Target, a GIY-YIG domain-containing protein from Bacteroidota: MASVYILFSKKLNRYYTGSCLDLSQRLDEHLQGVYPDSFTSKATDWELFLHINDLAYQQARQIELHIKKMKSRTYIENLKKYEDIQTKLIMLYR

Starting minibinder: NEKEEAEANRKQFLRDIGKAADELEAEAPEMTLHELKEELVIKIFAVIAVAKDPEIKRKAKEAERKVENEARTKEEVLALIREVKELIKEALQ

This is the structural model for those sequences.
């Protein structure tokens, strides 16, 4: 099963959205700098802001792309506040 | 105060959804009907989640029903995008 995740860096004051098959491993990799070409390499203080688990692989990819396309930090913040929107995304891209 | 900050956040959310609806309308020629409907439905649902006015909520729920159950062409979905953009403008007043 896959996950969508959103990280936040206080240093950069920025969100990062991704998807993965193993969230714990992926979080460790971001913090260890395994992805030098990724935006996440610009900071070492990334923290998990939001995650959606138990997704199919393509479902997670579609949700990740949807969130990235919104290009809105307010949208990301309200995804956490309004869990019904998360549920709708899960149902819509199932 | 906290009430003013919450209202500013709600209005910014609505503005961002409106901008995303503008972008969706522009991108529609390059999308399938199914993709276009999916993107519109989630934007309508986000409006429903934050709208305070019951009449705006009712109109948004009816627009969602039309996208899901009645719209059969991109032209029909484009008209519904325009309706949703007008609802957002009303919600921001």
């Amino acid at each position: 099963m896959a996950s969508v995740y959103i990280l936040f860096s206080k240093k950069l004051n920025r969100y990062y959205t991704g998807s993965c098959l193993d969230l714990s491993q992926r979080l460790d990799e971001h913090l260890q700098g395994v992805y030098p070409d990724s935006f996440t390499s610009k900071a070492t203080d990334w923290e998990l802001f939001l995650h959606i688990n138990d997704l199919a692989y393509q479902q997670a990819r579609q949700i990740e792309l949807h969130i990235k396309k919104m290009k809105s930090r307010t949208y990301i913040e309200n995804l956490k506040k309004y869990e019904d929107i998360q549920t709708k995304l899960i149902m819509l891209y199932r | 105060n906290e009430k003013e900050e919450a209202e500013a956040n709600r209005k910014q959310f609505l503005r961002d959804i409106g901008k995303a609806a503008d972008e969706l309308e522009a991108e529609a020629p390059e999308m399938t009907l199914h993709e276009l409907k999916e993107e519109l439905v989630i934007k309508i649902f986000a409006v429903i989640a934050v709208a305070k006015d019951p009449e705006i909520k009712r109109k948004a729920k009816e627009a969602e029903r039309k996208v899901e159950n009645e719209a059969r062409t991109k032209e029909e979905v484009l008209a519904l995008i325009r309706e949703v953009k007008e609802l957002i403008k009303e919600a921001l007043q």

All structures and outcomes described here were predicted by a model, and none has been checked by experiment.

## Mutant 1: E27->D

E27->D performed about as well in silico as the starting design, which remained the working design. In the binder's first helix, E27 had formed a salt bridge with target K69. Aspartate kept the charge on a shorter side chain and made no lasting contact, so the bridge seemed to contribute little.

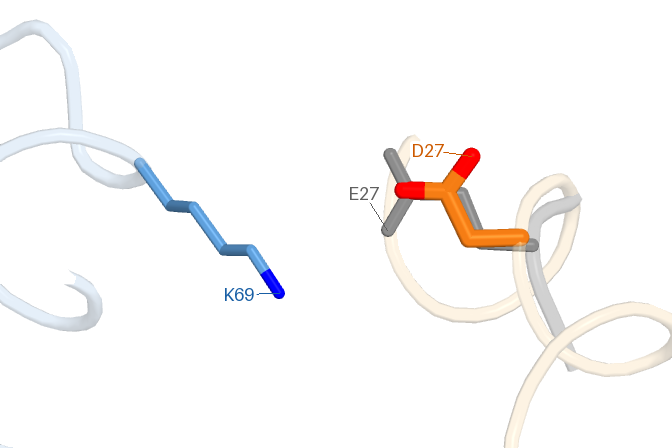
E27->D near target K69, with the old side chain in gray, the new one in orange and the target residue in blue. Here and below, any dashes link polar atoms that lie close in one sampled model; the discussion ignores those that don't recur across predictions.

## Mutant 2: I42->Y

I42->Y was predicted to bind far worse and was dropped. In the binder's second helix, I42 had nestled among target H66, K88, L89 and L92. With tyrosine, the model could not place the binder reliably, leaving no new contacts to interpret. A bulky ring with a polar tip may have been too much for this largely hydrophobic site.

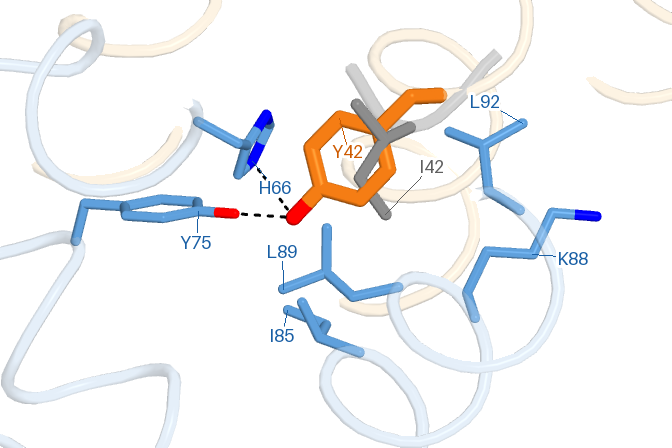
I42->Y among target H66, Y75, I85, K88, L89 and L92.

## Mutant 3: N9->G

The N9->G mutant underperformed by a wide margin in silico and was not kept. N9, in the binder's first helix, had hydrogen-bonded to target N78, whereas the mutant had no dependable binding geometry. Glycine removed the bonding side chain, but it also tends to destabilize helices, and this result alone could not separate those effects.

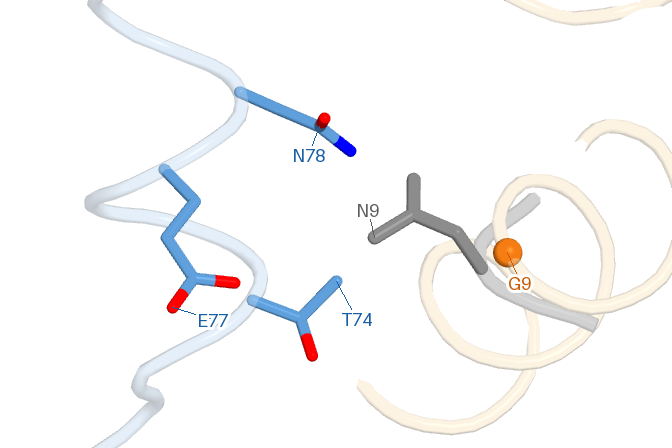
N9->G beside target T74, E77 and N78.

## Mutant 4: I42->L

I42->L was predicted to bind better and became the working design. Leucine retained the contacts with target H66, K88, L89 and L92 and also reached Y93. It is the same size as isoleucine but branches farther from the backbone, which probably suited both the shape of the site and the binder's helix.

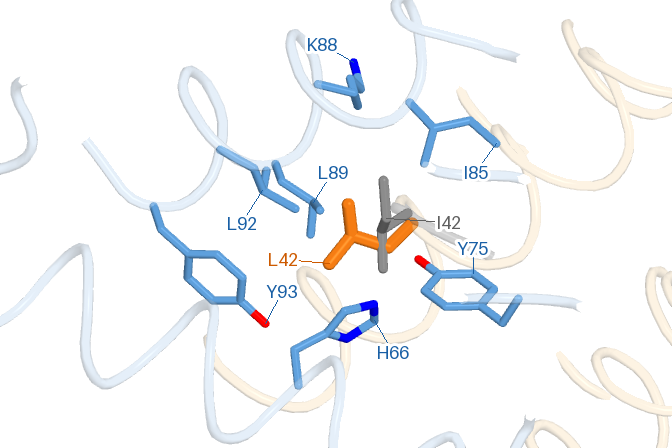
I42->L surrounded by target H66, Y75, I85, K88, L89, L92 and Y93.

## Mutant 5: E38->R

E38->R outperformed the working design in silico and was carried forward with L42. At this second-helix position, glutamate and arginine both lay against target L92 and Y93, so the local contacts did not explain the gain. The differences appeared in the binder's first helix, where D16 gained a hydrogen bond to target T74 and I17 met target Y75. The binder may have settled a little differently as a whole.

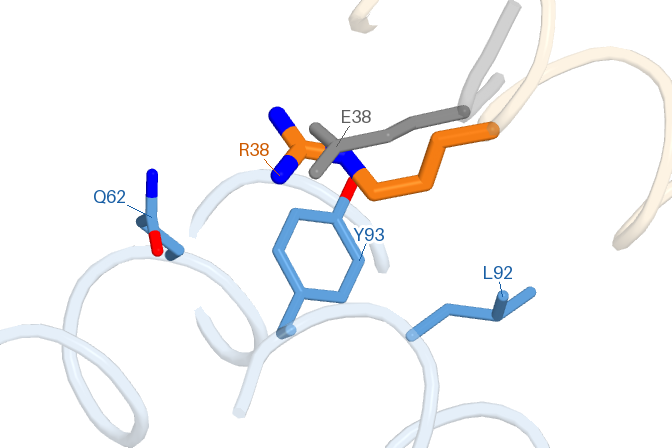
E38->R next to target Q62, L92 and Y93.

## Mutant 6: L42->W

By the model, L42->W was much less likely to bind, and leucine stayed. Tryptophan still touched target H66, L89 and L92 but exchanged K88 and Y93 for Y75 and I85. Binder F13 also reached target I85, while the binder-to-target contacts D16–T74, I17–Y75 and E39–H66 disappeared. Together with the tyrosine result, this suggested that large aromatics at position 42 disturbed the surrounding fit.

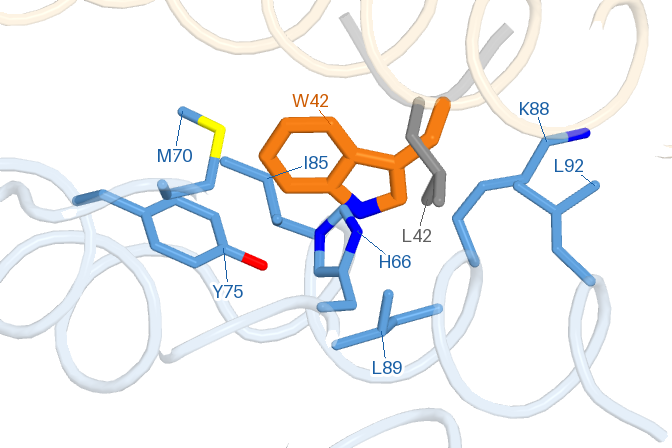
L42->W among target H66, M70, Y75, I85, K88, L89 and L92.

## Mutant 7: R38->M

R38->M fell far behind the working design in silico and was discarded. Methionine stayed against target Y93 but lost L92. Although binder F13 gained target I85, binder Q12 and D16 lost their contacts with target T74, as did I17 with target Y75. A flexible hydrophobic chain was apparently no substitute for arginine's longer, charged one.

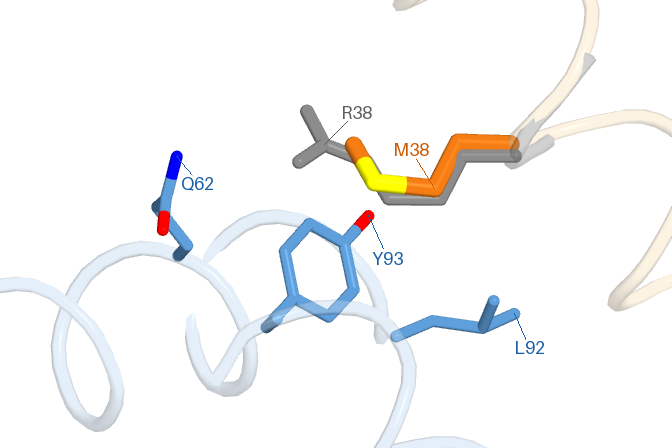
R38->M with target Q62, L92 and Y93.

## Mutant 8: I17->L

Predicted binding was worse with I17->L, so isoleucine was retained. From the binder's first helix, I17 had rested against target Y75, whereas leucine only grazed target M70. The same swap had helped at position 42, suggesting that the preferred branching depended on the local surface.

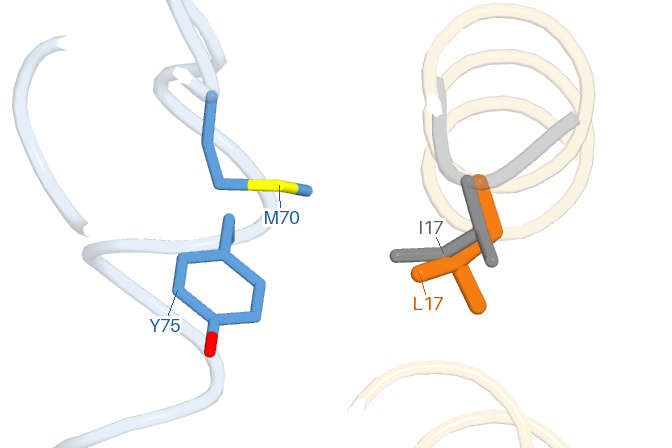
I17->L near target M70 and Y75.

## Mutant 9: A49->Y

A49->Y left predicted binding about the same and was not adopted. In the binder's second helix, alanine had touched target Y82 and I85; tyrosine contacted Y82 and D84 and hydrogen-bonded to the latter. Binder F13 gained target I85, but the binder-to-target contacts D16–T74, I17–Y75 and L42–Y93 were lost. The gains and losses may have cancelled out.

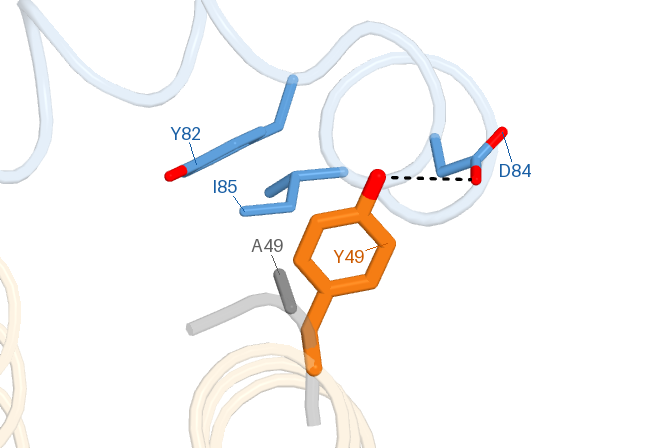
A49->Y beside target Y82, D84 and I85.

## Mutant 10: N9->Y

The N9->Y mutant was about as likely to bind as the working design, by the model, and was set aside. In this background, binder N9 only brushed target T74. Tyrosine leaned against target T74 and E77 and hydrogen-bonded to E77, without evident benefit. Since asparagine was replaceable, helix destabilization became the more plausible explanation for the glycine result.

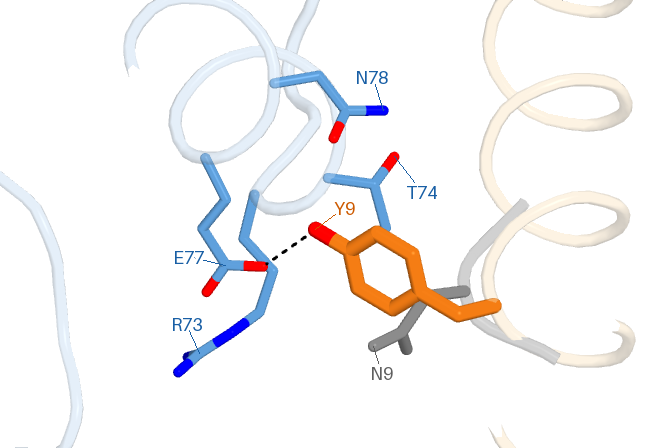
N9->Y alongside target R73, T74, E77 and N78.

## Mutant 11: E39->F

E39->F underperformed heavily in silico and was rejected. In the binder's second helix, E39 had hydrogen-bonded to target H66 and Y93, which phenylalanine merely skimmed. Binder Q12, D16 and I17 also lost contacts around target T74 and Y75. New contacts from binder F13 to target I85 and from binder R38 to the backbone of target L92 did not compensate. The site appeared to need a hydrogen-bond acceptor.

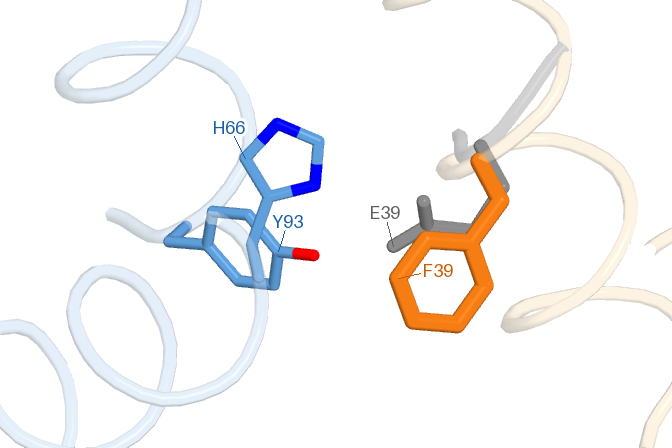
E39->F facing target H66 and Y93.

## Mutant 12: E23->Q

E23->Q made no appreciable difference to predicted binding, and the working design stood. E23, in the binder's first helix, had made only marginal contact with target K69, and glutamine had no persistent partner. The negative charge at this peripheral position seemed dispensable.

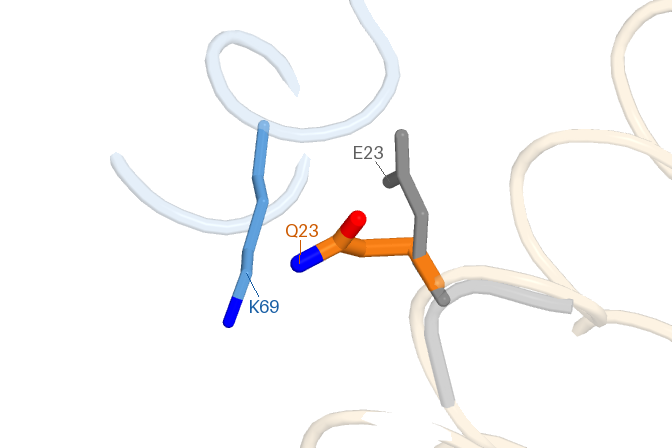
E23->Q near target K69.

## Mutant 13: D16->T

With D16->T, the binder was predicted to bind far worse, so aspartate stayed. From the first helix, D16 had sat against target S72 and hydrogen-bonded to S72 and T74. Threonine made only glancing contact with these and target Y75. Binder L42 also lost target H66, although binder N9 and F13 gained target N78 and I85, respectively. A short, branched alcohol probably could not replace a carboxylate that engaged both target residues.

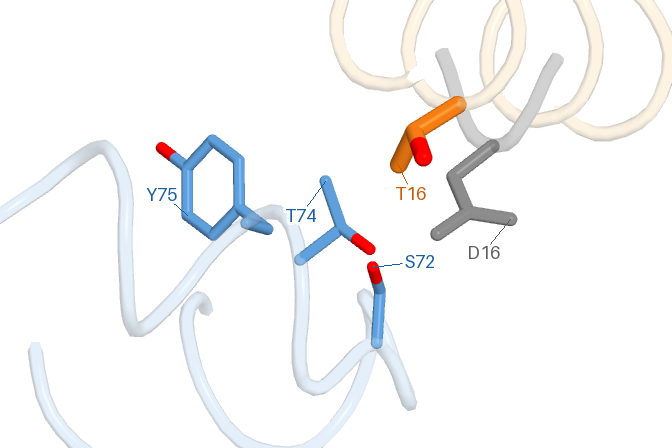
D16->T beside target S72, T74 and Y75.

## Mutant 14: E27->D

E27->D, now in the background carrying L42 and R38, again matched the working design in silico and was not kept. As before, the salt bridge to target K69 vanished with nothing in its place. This supported the view that the pair added little, as is common for salt bridges exposed to water.

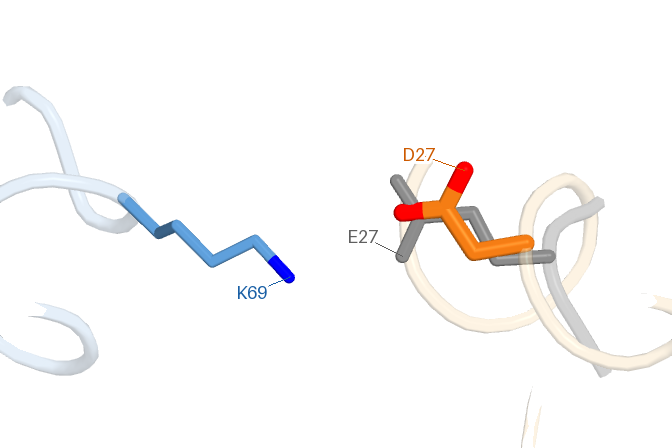
E27->D shown with target K69.

## Mutant 15: A20->G

A20->G made the design less likely to bind, by the model, and was dropped. The methyl group of A20, in the binder's first helix, had rested on target M70, while glycine made no stable contact. Either the loss of this small hydrophobic contact or a more flexible helix could have accounted for the decline.

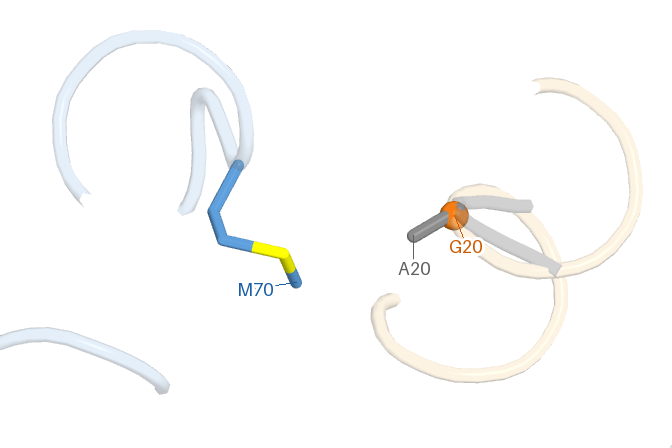
A20->G opposite target M70.

## Mutant 16: R38->H

Predicted binding dropped sharply with R38->H, and arginine was retained. Histidine touched target L92 and hydrogen-bonded to its backbone but lost Y93. As with methionine, binder Q12, D16 and I17 lost contacts around target T74 and Y75. Spanning both L92 and Y93 may have mattered, though glutamate had done so too, so this could be only part of arginine's advantage.

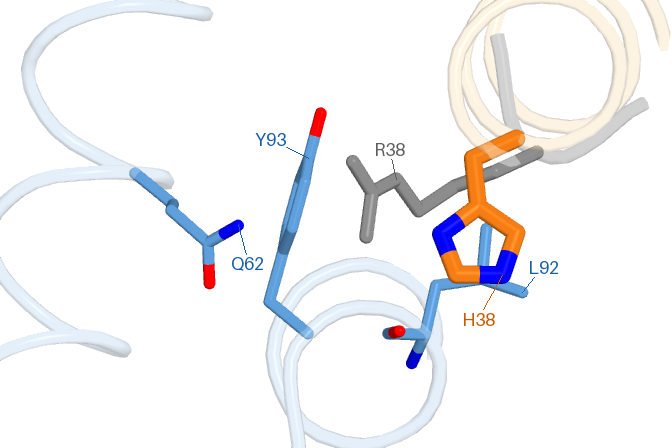
R38->H near target Q62, L92 and Y93.

## Mutant 17: F45->V

The F45->V mutant outperformed the working design in silico and replaced it. In the binder's second helix, F45 had contacted target D84, I85 and K88; valine kept I85 and K88. Binder V41 gained target K88, while binder L42 lost target Y93. The smaller side chain may have let the helix sit more comfortably, and it no longer held a nonpolar ring against the target's charged D84.

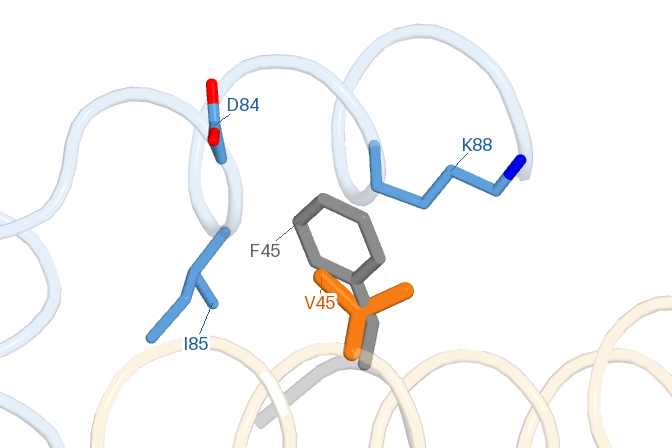
F45->V next to target D84, I85 and K88.

## Mutant 18: E68->M

E68->M was predicted to bind about equally well and was not carried forward. E68, in the binder's third helix, had formed a salt bridge with target K88, whereas methionine found no regular partner. Binder E64 also paired with K88 in the working design, which may have made E68 redundant.

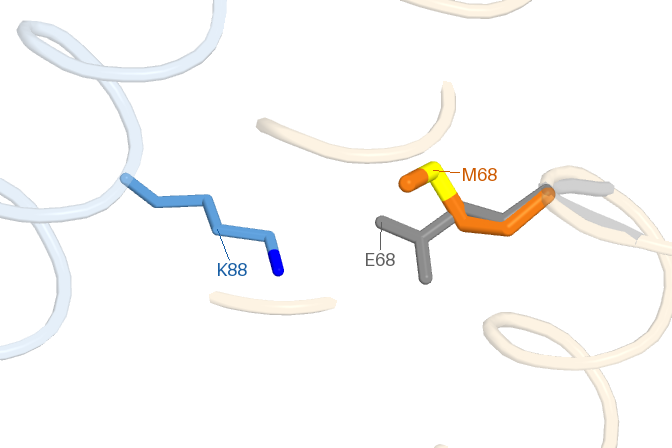
E68->M near target K88.

## Mutant 19: N9->F

N9->F came out level with the working design in silico, and asparagine stayed. Here binder N9 had hydrogen-bonded to target E77, while phenylalanine lay against target T74 and E77 without that bond. As with tyrosine, the position accepted a ring but seemed to gain nothing from it.

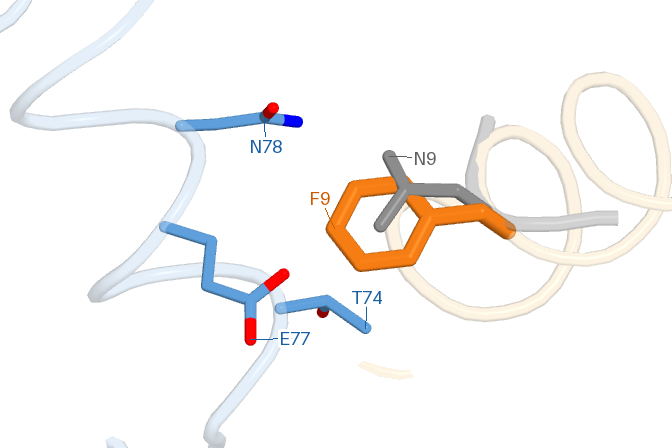
N9->F beside target T74, E77 and N78.

## The resulting design

The best design overall carried E38->R, I42->L and F45->V. It was predicted to bind far better than the start, and its interface was modelled with confidence.

Final sequence: NEKEEAEANRKQFLRDIGKAADELEAEAPEMTLHELKRELVLKIVAVIAVAKDPEIKRKAKEAERKVENEARTKEEVLALIREVKELIKEALQ

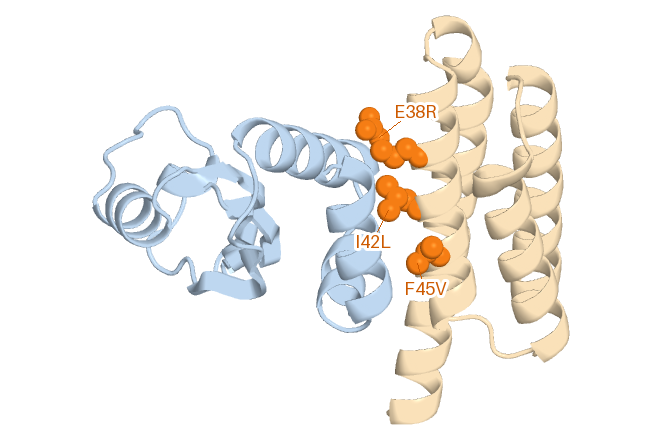
The whole final complex, with the target in pale blue, the binder in pale orange and the changed side chains R38, L42 and V45 as orange spheres.

## What the predictions favored

On the binder's second helix, the predictions favored modest aliphatic side chains against the target surface formed by H66, I85, K88, L89 and L92. Leucine was the best residue tried at 42, and valine surpassed phenylalanine at 45. Nearby, they favored arginine at 38, lying across target L92 and Y93, and glutamate at 39, hydrogen-bonding to target H66 and Y93.

On the first helix, they favored aspartate at 16 for hydrogen bonds to target S72 and T74, isoleucine at 17 against target Y75, and alanine at 20 against target M70. Binder positions 23, 27, 49 and 68 tolerated the single mutations tried, and position 9 tolerated aromatics, so adding or removing a contact did not by itself change predicted binding.

The binder residues to avoid, by the model, were large aromatics at 42, phenylalanine at 39, methionine or histidine at 38, threonine at 16 and glycine at 9, with smaller penalties for leucine at 17 and glycine at 20.